The target is ribosomal RNA small subunit methyltransferase D from Clostridiaceae.

Target sequence: MRIISGKARGRKILGPKNEGREPQKGDPRATRPTLDRVKESMFNILGKDVYGRRVLDLFAGTGSLGLEAASRGASDVVLVDHFKETYDLLVENIQTLGFNKECQALFMDWQKALGQLARTGRPFDLVFIDPPYLNEMIPPAMAYLEAHHLISSKGIIVTKIDTSEEVFQGTAAFPLSDVRNYGNTTLVFYRARQEDE

Starting minibinder sequence: MSELEKAIEEMEEYAKKLMELGKKHPVYVGYVRLKGVGRVLLFIVPTYEALEDPEMRETFKKFVKAFAKLLEIAARDPKIKIEFSDVKEIN

Predicted complex (target, then binder):
């Protein structure tokens, strides 16, 4: 995986060790240009909603989404991961890309992270919820974000699901705003509800 | 039985199961308060370690499905307000 645009354009993001083996035919990772196209499309859709924004990458893994946001000029990026191996790679990627001032890695479960972040009182403008194996985490994660006031009044939540999965319709505060299909991957966007009198 | 009451009953059923499974596996426990309805429900989120148990994972999927229905109902009915407590790790 690599950074597509911004300050670190073209730089590699370290992933779990493959022991020098190349991906096999039919391996999901063998479709790297397709994965890059989905990430590129995601950030094209976000457009100028990344620069200068506070970003949360709640299931960061090695940081593909949150580090892309940092490269594109996000002001603060908090990246949460609960697996030690991927967390160590995330920290290494932050250091190697030179984002130690923009990015903060948290090694904890997502619900503990949200509880801790809520105590700071600083909401996020952009939240990625991309749990690698559990789409069922999306509704509870969104509910926690809403309940803890962790999304700003102009906030955007971006999720990535397998196209075969049912699309969560959102919450009262963050209704579904857009769905984009890319083969077997679907991007789902939720935007803060705007209410005028 | 109303759509709302069915969702509440399913959440309660699966929350009981999650709590039983949580005796062996760490879970986070909180409460969801349904203002306007006068109901308080357990809200259970297993840890990642707990989700390695297939029974825990399947039960949590069902719990979340019921919770998602509740969220959709609340989005359509302004009389229903959903409030969450902080969560605590159990076991």
């Amino acid at each position: 995986m690599r950074i597509i645009s911004g300050k670190a354009r073209g730089r590699k993001i370290l992933g779990p060790k493959n022991e020098g083996r190349e991906p096999q035919k039919g391996d999901p990772r063998a479709t790297r240009p397709t994965l890059d196209r989905v990430k590129e499309s995601m950030f094209n859709i976000l457009g100028k909603d990344v620069y200068g924004r506070r970003v949360l990458d709640l299931f960061a893994g090695t940081g593909s989404l949150g580090l892309e946001a940092a490269s594109r000029g996000a002001s603060d990026v908090v990246l949460v991961d609960h697996f030690k191996e991927t967390y160590d790679l995330l920290v290494e990627n932050i250091q190697t890309l030179g984002f130690n001032k923009e990015c903060q890695a948290l090694f904890m479960d997502w619900q503990k992270a949200l509880g801790q972040l809520a105590r700071t009182g600083r909401p996020f403008d952009l939240v990625f919820i991309d749990p690698p194996y559990l789409n069922e985490m999306i509704p509870p994660a969104m509910a926690y974000l809403e309940a803890h006031h962790l999304i700003s009044s102009k906030g955007i939540i971006v999720t990535k699901i397998d196209t075969s999965e049912e699309v969560f319709q959102g919450t009262a505060a963050f209704p579904l705003s857009d769905v984009r299909n890319y083969g077997n991957t679907t991007l789902v966007f939720y935007r803060a509800r705007q209410e005028d009198e | 039985m109303s759509e709302l009451e069915k969702a509440i009953e399913e959440m309660e059923e699966y929350a009981k199961k999650l709590m039983e499974l949580g005796k062996k596996h760490p879970v986070y426990v909180g409460y969801v308060r349904l203002k306007g309805v006068g109901r308080v429900l357990l809200f259970i989120v297993p840890t990642y370690e707990a989700l390695e148990d297939p029974e825990m994972r399947e039960t949590f999927k069902k719990f979340v499905k019921a919770f998602a229905k509740l969220l959709e109902i609340a989005a359509r009915d302004p009389k229903i307000k959903i409030e969450f407590s902080d969560v605590k790790e159990i076991n």

All structures and outcomes described here are computed predictions rather than measurements.

The first trial puts leucine in place of the binder's Ala75, and the predicted outcome is a large loss of binding. Ala75, in the third helix, rests against the target's Ala172, whereas the leucine variant cannot be placed reliably on the target. The site probably has room for only a small side chain. The starting design remains the baseline, the best design so far.

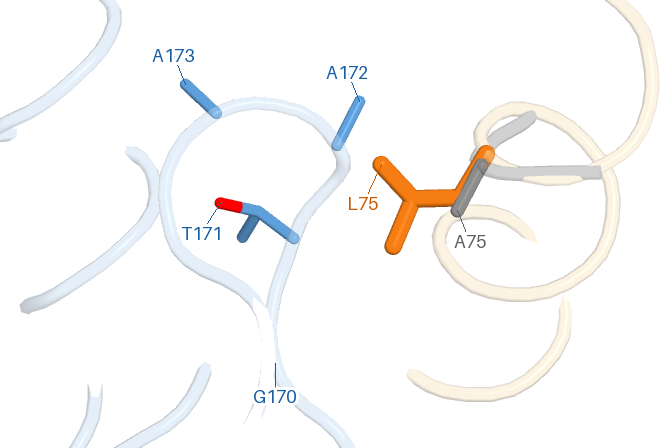
Leucine (orange) in place of Ala75 (gray), overlaid on the earlier pose, with target residues Gly170 to Ala173 in blue. Dashes in these pictures mark polar contacts in a single prediction; some don't hold up in repeat predictions, and the text doesn't count them.

When histidine takes the place of the binder's Tyr28, predicted affinity holds. On the first strand, tyrosine hydrogen-bonds to the target's Asp109 and lies against Gln111 and Lys112; histidine keeps only the Gln111 contact. The lost interactions appear to contribute little here, and the baseline is unchanged.

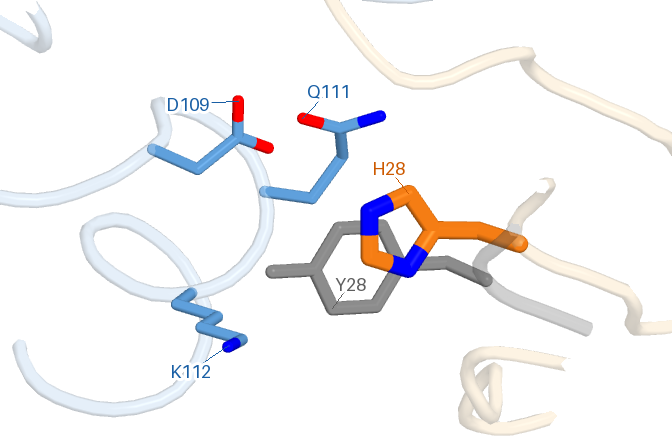
Histidine in place of Tyr28, with target Asp109, Gln111 and Lys112.

The variant with tryptophan in place of Arg57 is predicted to bind far less strongly than the baseline. From the third helix, arginine forms a salt bridge with the target's Glu136, hydrogen-bonds to the Tyr133 backbone and touches Leu134. A rigid, neutral indole presumably cannot reproduce this arrangement, and no dependable binding mode emerges.

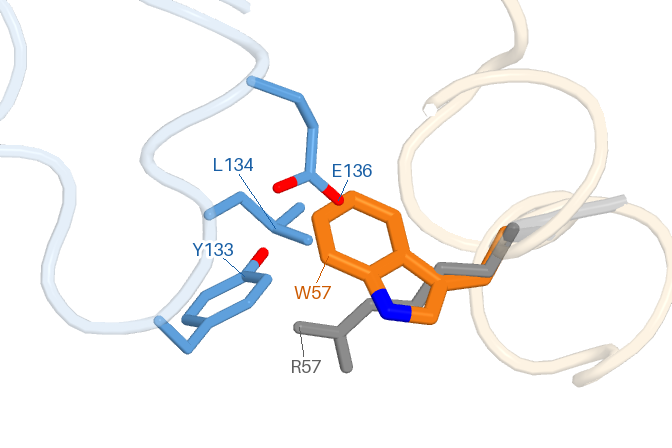
Tryptophan in place of Arg57, overlaid on the earlier pose, with target Tyr133, Leu134 and Glu136.

For serine in place of the binder's Thr47, the computed outcome is essentially no change. Neither residue makes a lasting target contact from this loop, which may be why removing a methyl group matters so little. Threonine stays.

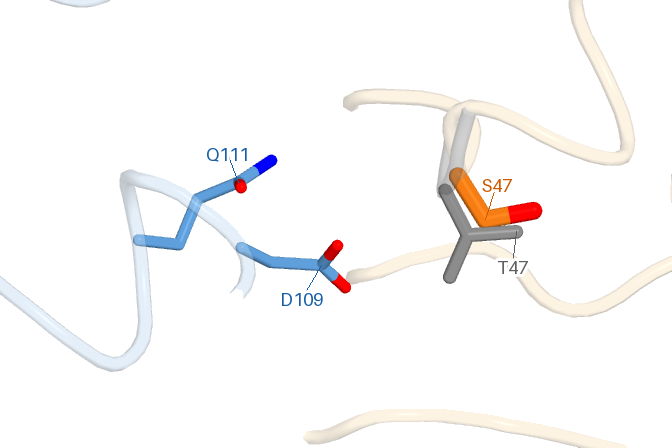
Serine in place of Thr47, with target Asp109 and Gln111.

With histidine in place of the binder's Asp86, modelled affinity falls. The loop aspartate only grazes the target's His148, yet the variant's position on the target becomes uncertain. So faint a contact does not explain the loss.

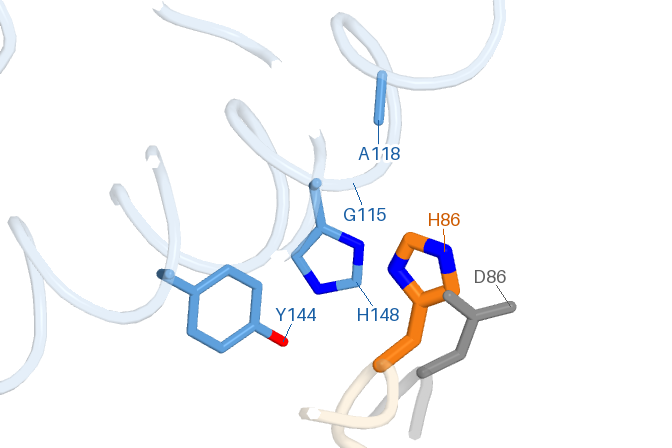
Histidine in place of Asp86, with target Gly115, Ala118, Tyr144 and His148.

A binder with leucine in place of Tyr48 is expected to bind far more weakly than the baseline. Tyrosine projects from the second helix against the target's His82 and Tyr133, while leucine yields no convincing complex. These two target rings may need a broad aromatic partner.

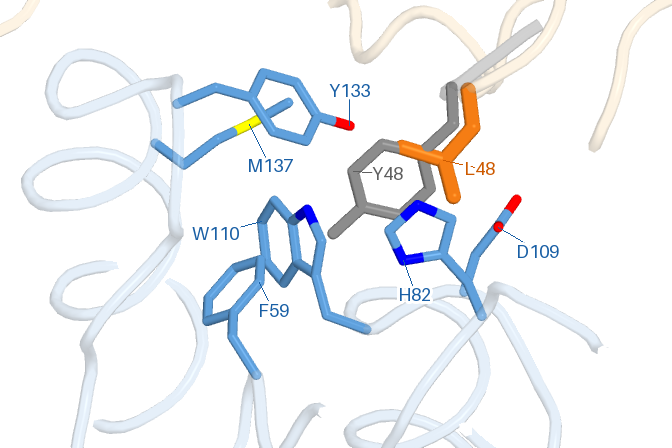
Leucine in place of Tyr48, overlaid on the earlier pose, with target residues including His82, Tyr133 and Met137.

The next trial places glutamine where the binder has Glu72, and the predicted result is a large improvement. Glutamate, in the third helix, lies against the target's Gln169. Glutamine only brushes it, and the binder's Arg57 loses its contact with target Leu134. The contacts do not account for the gain, although removing a negative charge may help. This variant becomes the baseline.

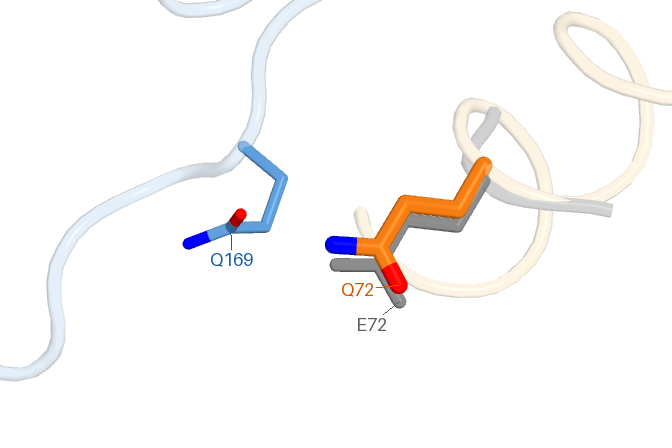
Glutamine in place of Glu72, with target Gln169.

When leucine stands in place of the binder's Phe43, predicted affinity rises. This second-strand position exchanges contact with the target's Pro140 for contact with Tyr144. The binder's Val45 now meets Pro140, and its Tyr28 gains packing and a backbone hydrogen bond with Tyr144, although Tyr28, Leu71 and Ala75 give up other contacts. The smaller side chain may let the sheet settle more favorably. Leu43 is carried forward.

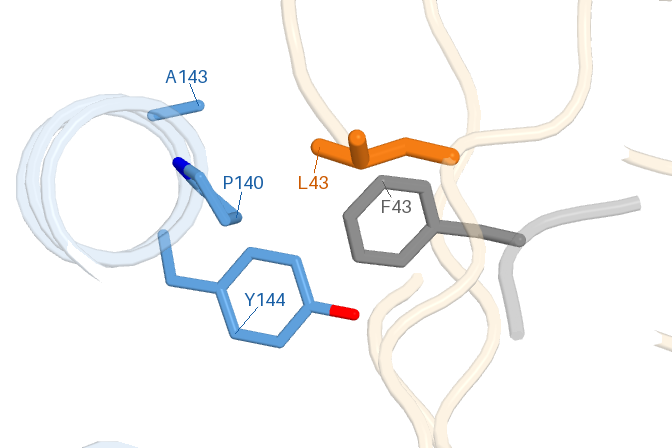
Leucine in place of Phe43, with target Pro140, Ala143 and Tyr144.

The variant with leucine in place of Arg57 appears, as modelled, to bind far less strongly than this baseline. Arginine engages the target's Tyr133, Leu134 and Glu136, whereas leucine leaves the complex poorly defined. Since tryptophan also fares badly, the likely cause is the loss of charge and hydrogen bonding, more than size alone.

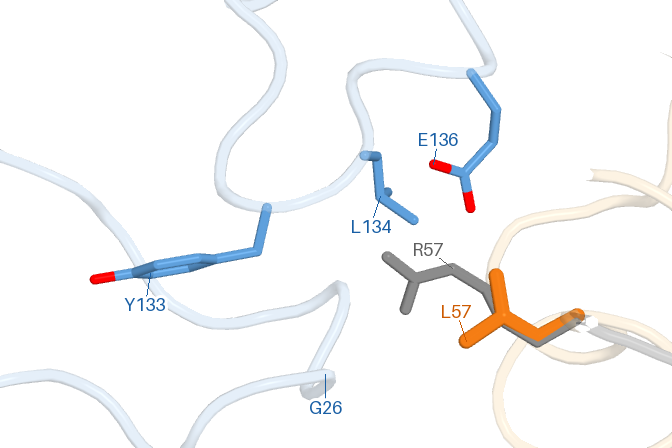
Leucine in place of Arg57, overlaid on the earlier pose, with target Gly26, Tyr133, Leu134 and Glu136.

Threonine in place of the binder's Ala68, together with isoleucine in place of Phe84, gives a predicted improvement. In the third helix, threonine touches the target's Phe168 just as alanine does. On the third strand, isoleucine keeps the contacts with target Ala143 and Ala147, trades Glu146 for Tyr144 and adds a backbone hydrogen bond to His148. Elsewhere, the binder's Val45 and Pro46 engage target Gln111, while its Tyr28 and Leu43 leave Tyr144. Neither substitution can be credited alone, and both enter the baseline.

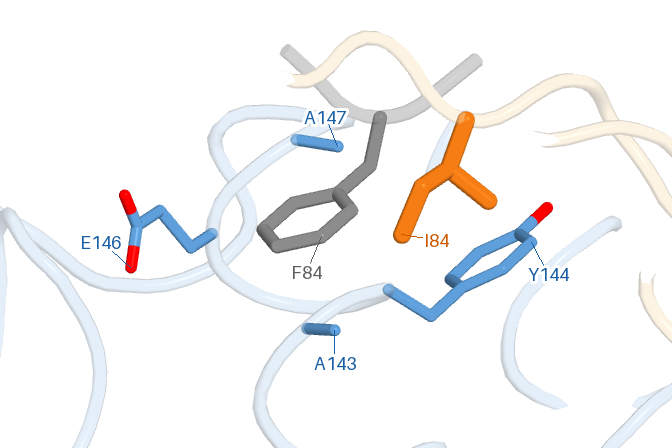
Isoleucine in place of Phe84, with target Ala143, Tyr144, Glu146 and Ala147.

With tryptophan in place of the binder's Ile84, computed affinity drops. Tryptophan touches the target's Ala143, Glu146 and Ala147, but lacks isoleucine's Tyr144 contact and backbone hydrogen bond to His148. The binder also shifts, which suggests that the ring is too bulky for this helical surface.

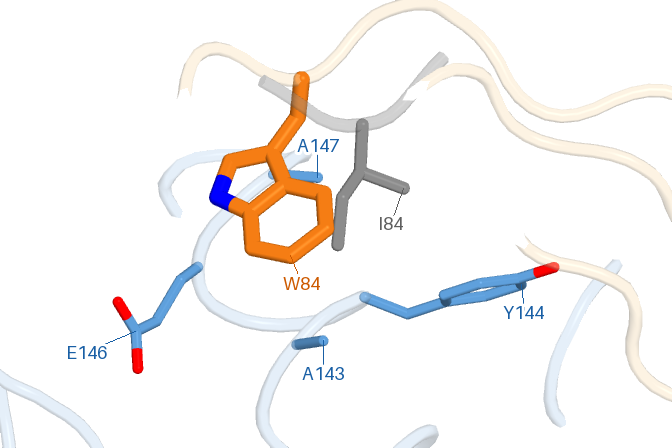
Tryptophan in place of Ile84, with target Ala143, Tyr144, Glu146 and Ala147.

The variant with asparagine in place of Ile84 is predicted to bind less strongly than the baseline. Asparagine hydrogen-bonds to the backbone of the target's Ala143 and still touches Ala147, but forfeits the Tyr144 and His148 interactions. A polar bond seems a poor exchange for a close nonpolar fit, and isoleucine stays.

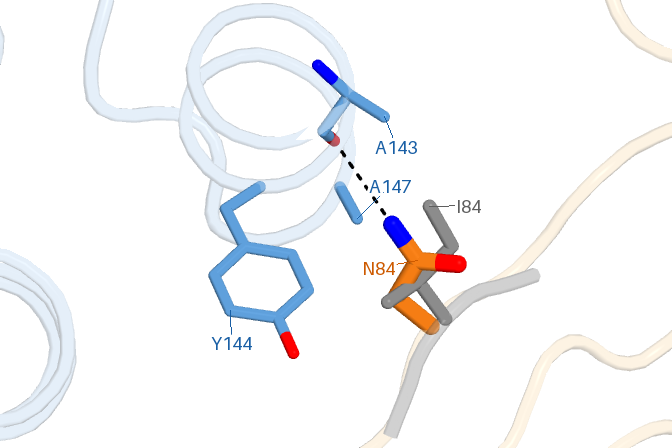
Asparagine in place of Ile84, with target Ala143, Tyr144 and Ala147.

For threonine in place of the binder's Asp86, the modelled outcome is a large loss. In the current baseline, aspartate forms a salt bridge with the target's Arg119 and a hydrogen bond to Tyr144; threonine merely skims Tyr144 and His148. A need for the carboxylate would also fit the histidine result, although that earlier baseline shows neither bond.

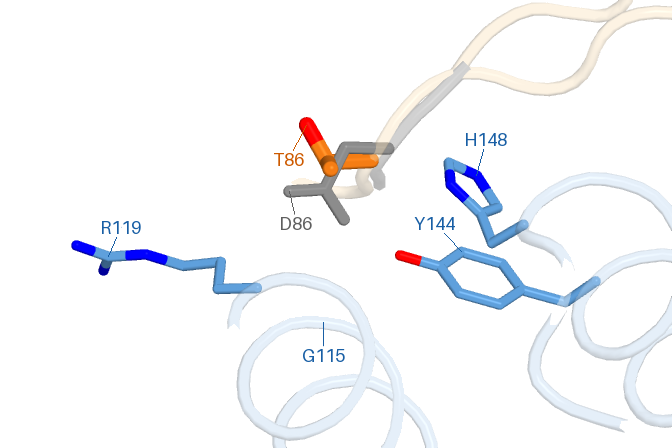
Threonine in place of Asp86, with target Gly115, Arg119, Tyr144 and His148.

When leucine takes the place of the binder's Val87, predicted affinity increases. From this loop, valine reaches only the target's Gln111, whereas leucine also reaches Tyr144, plausibly because it is longer. The binder's Val45 gains a backbone hydrogen bond to Gln111, its Tyr48 bonds to the target's Tyr133 backbone, and its Tyr28 meets target Lys112. Leu87 joins the baseline.

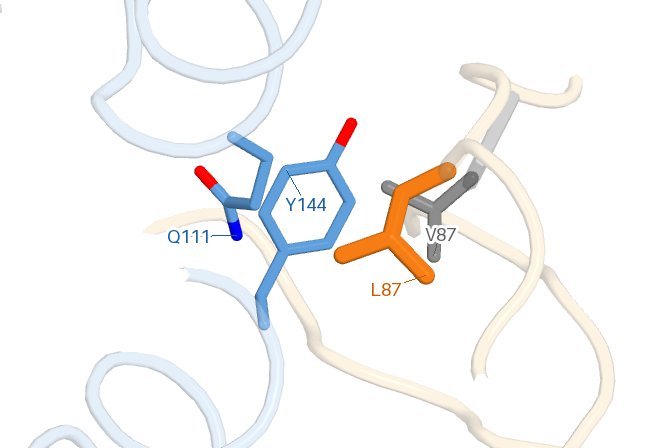
Leucine in place of Val87, with target Gln111 and Tyr144.

A binder with valine in place of Tyr48 is expected to bind more weakly than the baseline. Tyrosine now nestles among the target's Phe59, His82, Pro132, Tyr133 and Met137 and hydrogen-bonds to the Tyr133 backbone. Valine retains only the His82 contact. As with leucine, a smaller aliphatic side chain apparently cannot fill this site.

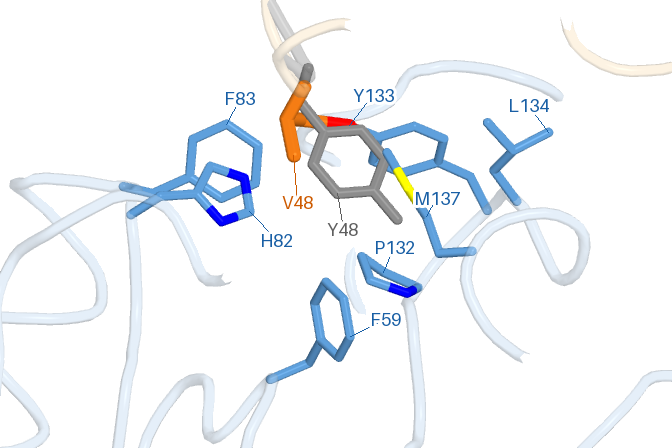
Valine in place of Tyr48, with target residues including Phe59, His82, Pro132, Tyr133 and Met137.

The best design overall carries Leu43, Thr68, Gln72, Ile84 and Leu87. Its interface is modelled with confidence, and it is predicted to bind far better than the starting design.

Final sequence: MSELEKAIEEMEEYAKKLMELGKKHPVYVGYVRLKGVGRVLLLIVPTYEALEDPEMRETFKKFVKAFTKLLQIAARDPKIKIEISDLKEIN

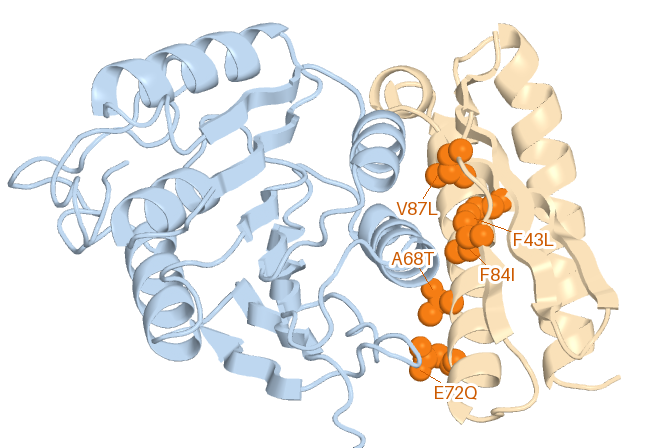
The final complex, with the target in pale blue, the binder in pale orange and side chains that differ from the start as orange spheres.

The predictions favor a binder that meets the target's Pro132 to Met137 segment with an aromatic residue at position 48 and arginine at 57, although the arginine's polar contacts vary between models. Along the target helix bearing Ala143, Tyr144 and Ala147, they favor medium-sized aliphatic residues at binder positions 43, 84 and 87, with aspartate at 86. In the binder's third helix, they prefer neutral glutamine to glutamate at 72 and a small residue at 75. Positions 28 and 47 tolerate the substitutions tried, and the separate contribution of Thr68 is unknown. The changes to avoid, on these predictions, are smaller aliphatic residues at 48, hydrophobic residues at 57, added bulk at 75, a very large or polar side chain at 84, and loss of the carboxylate at 86.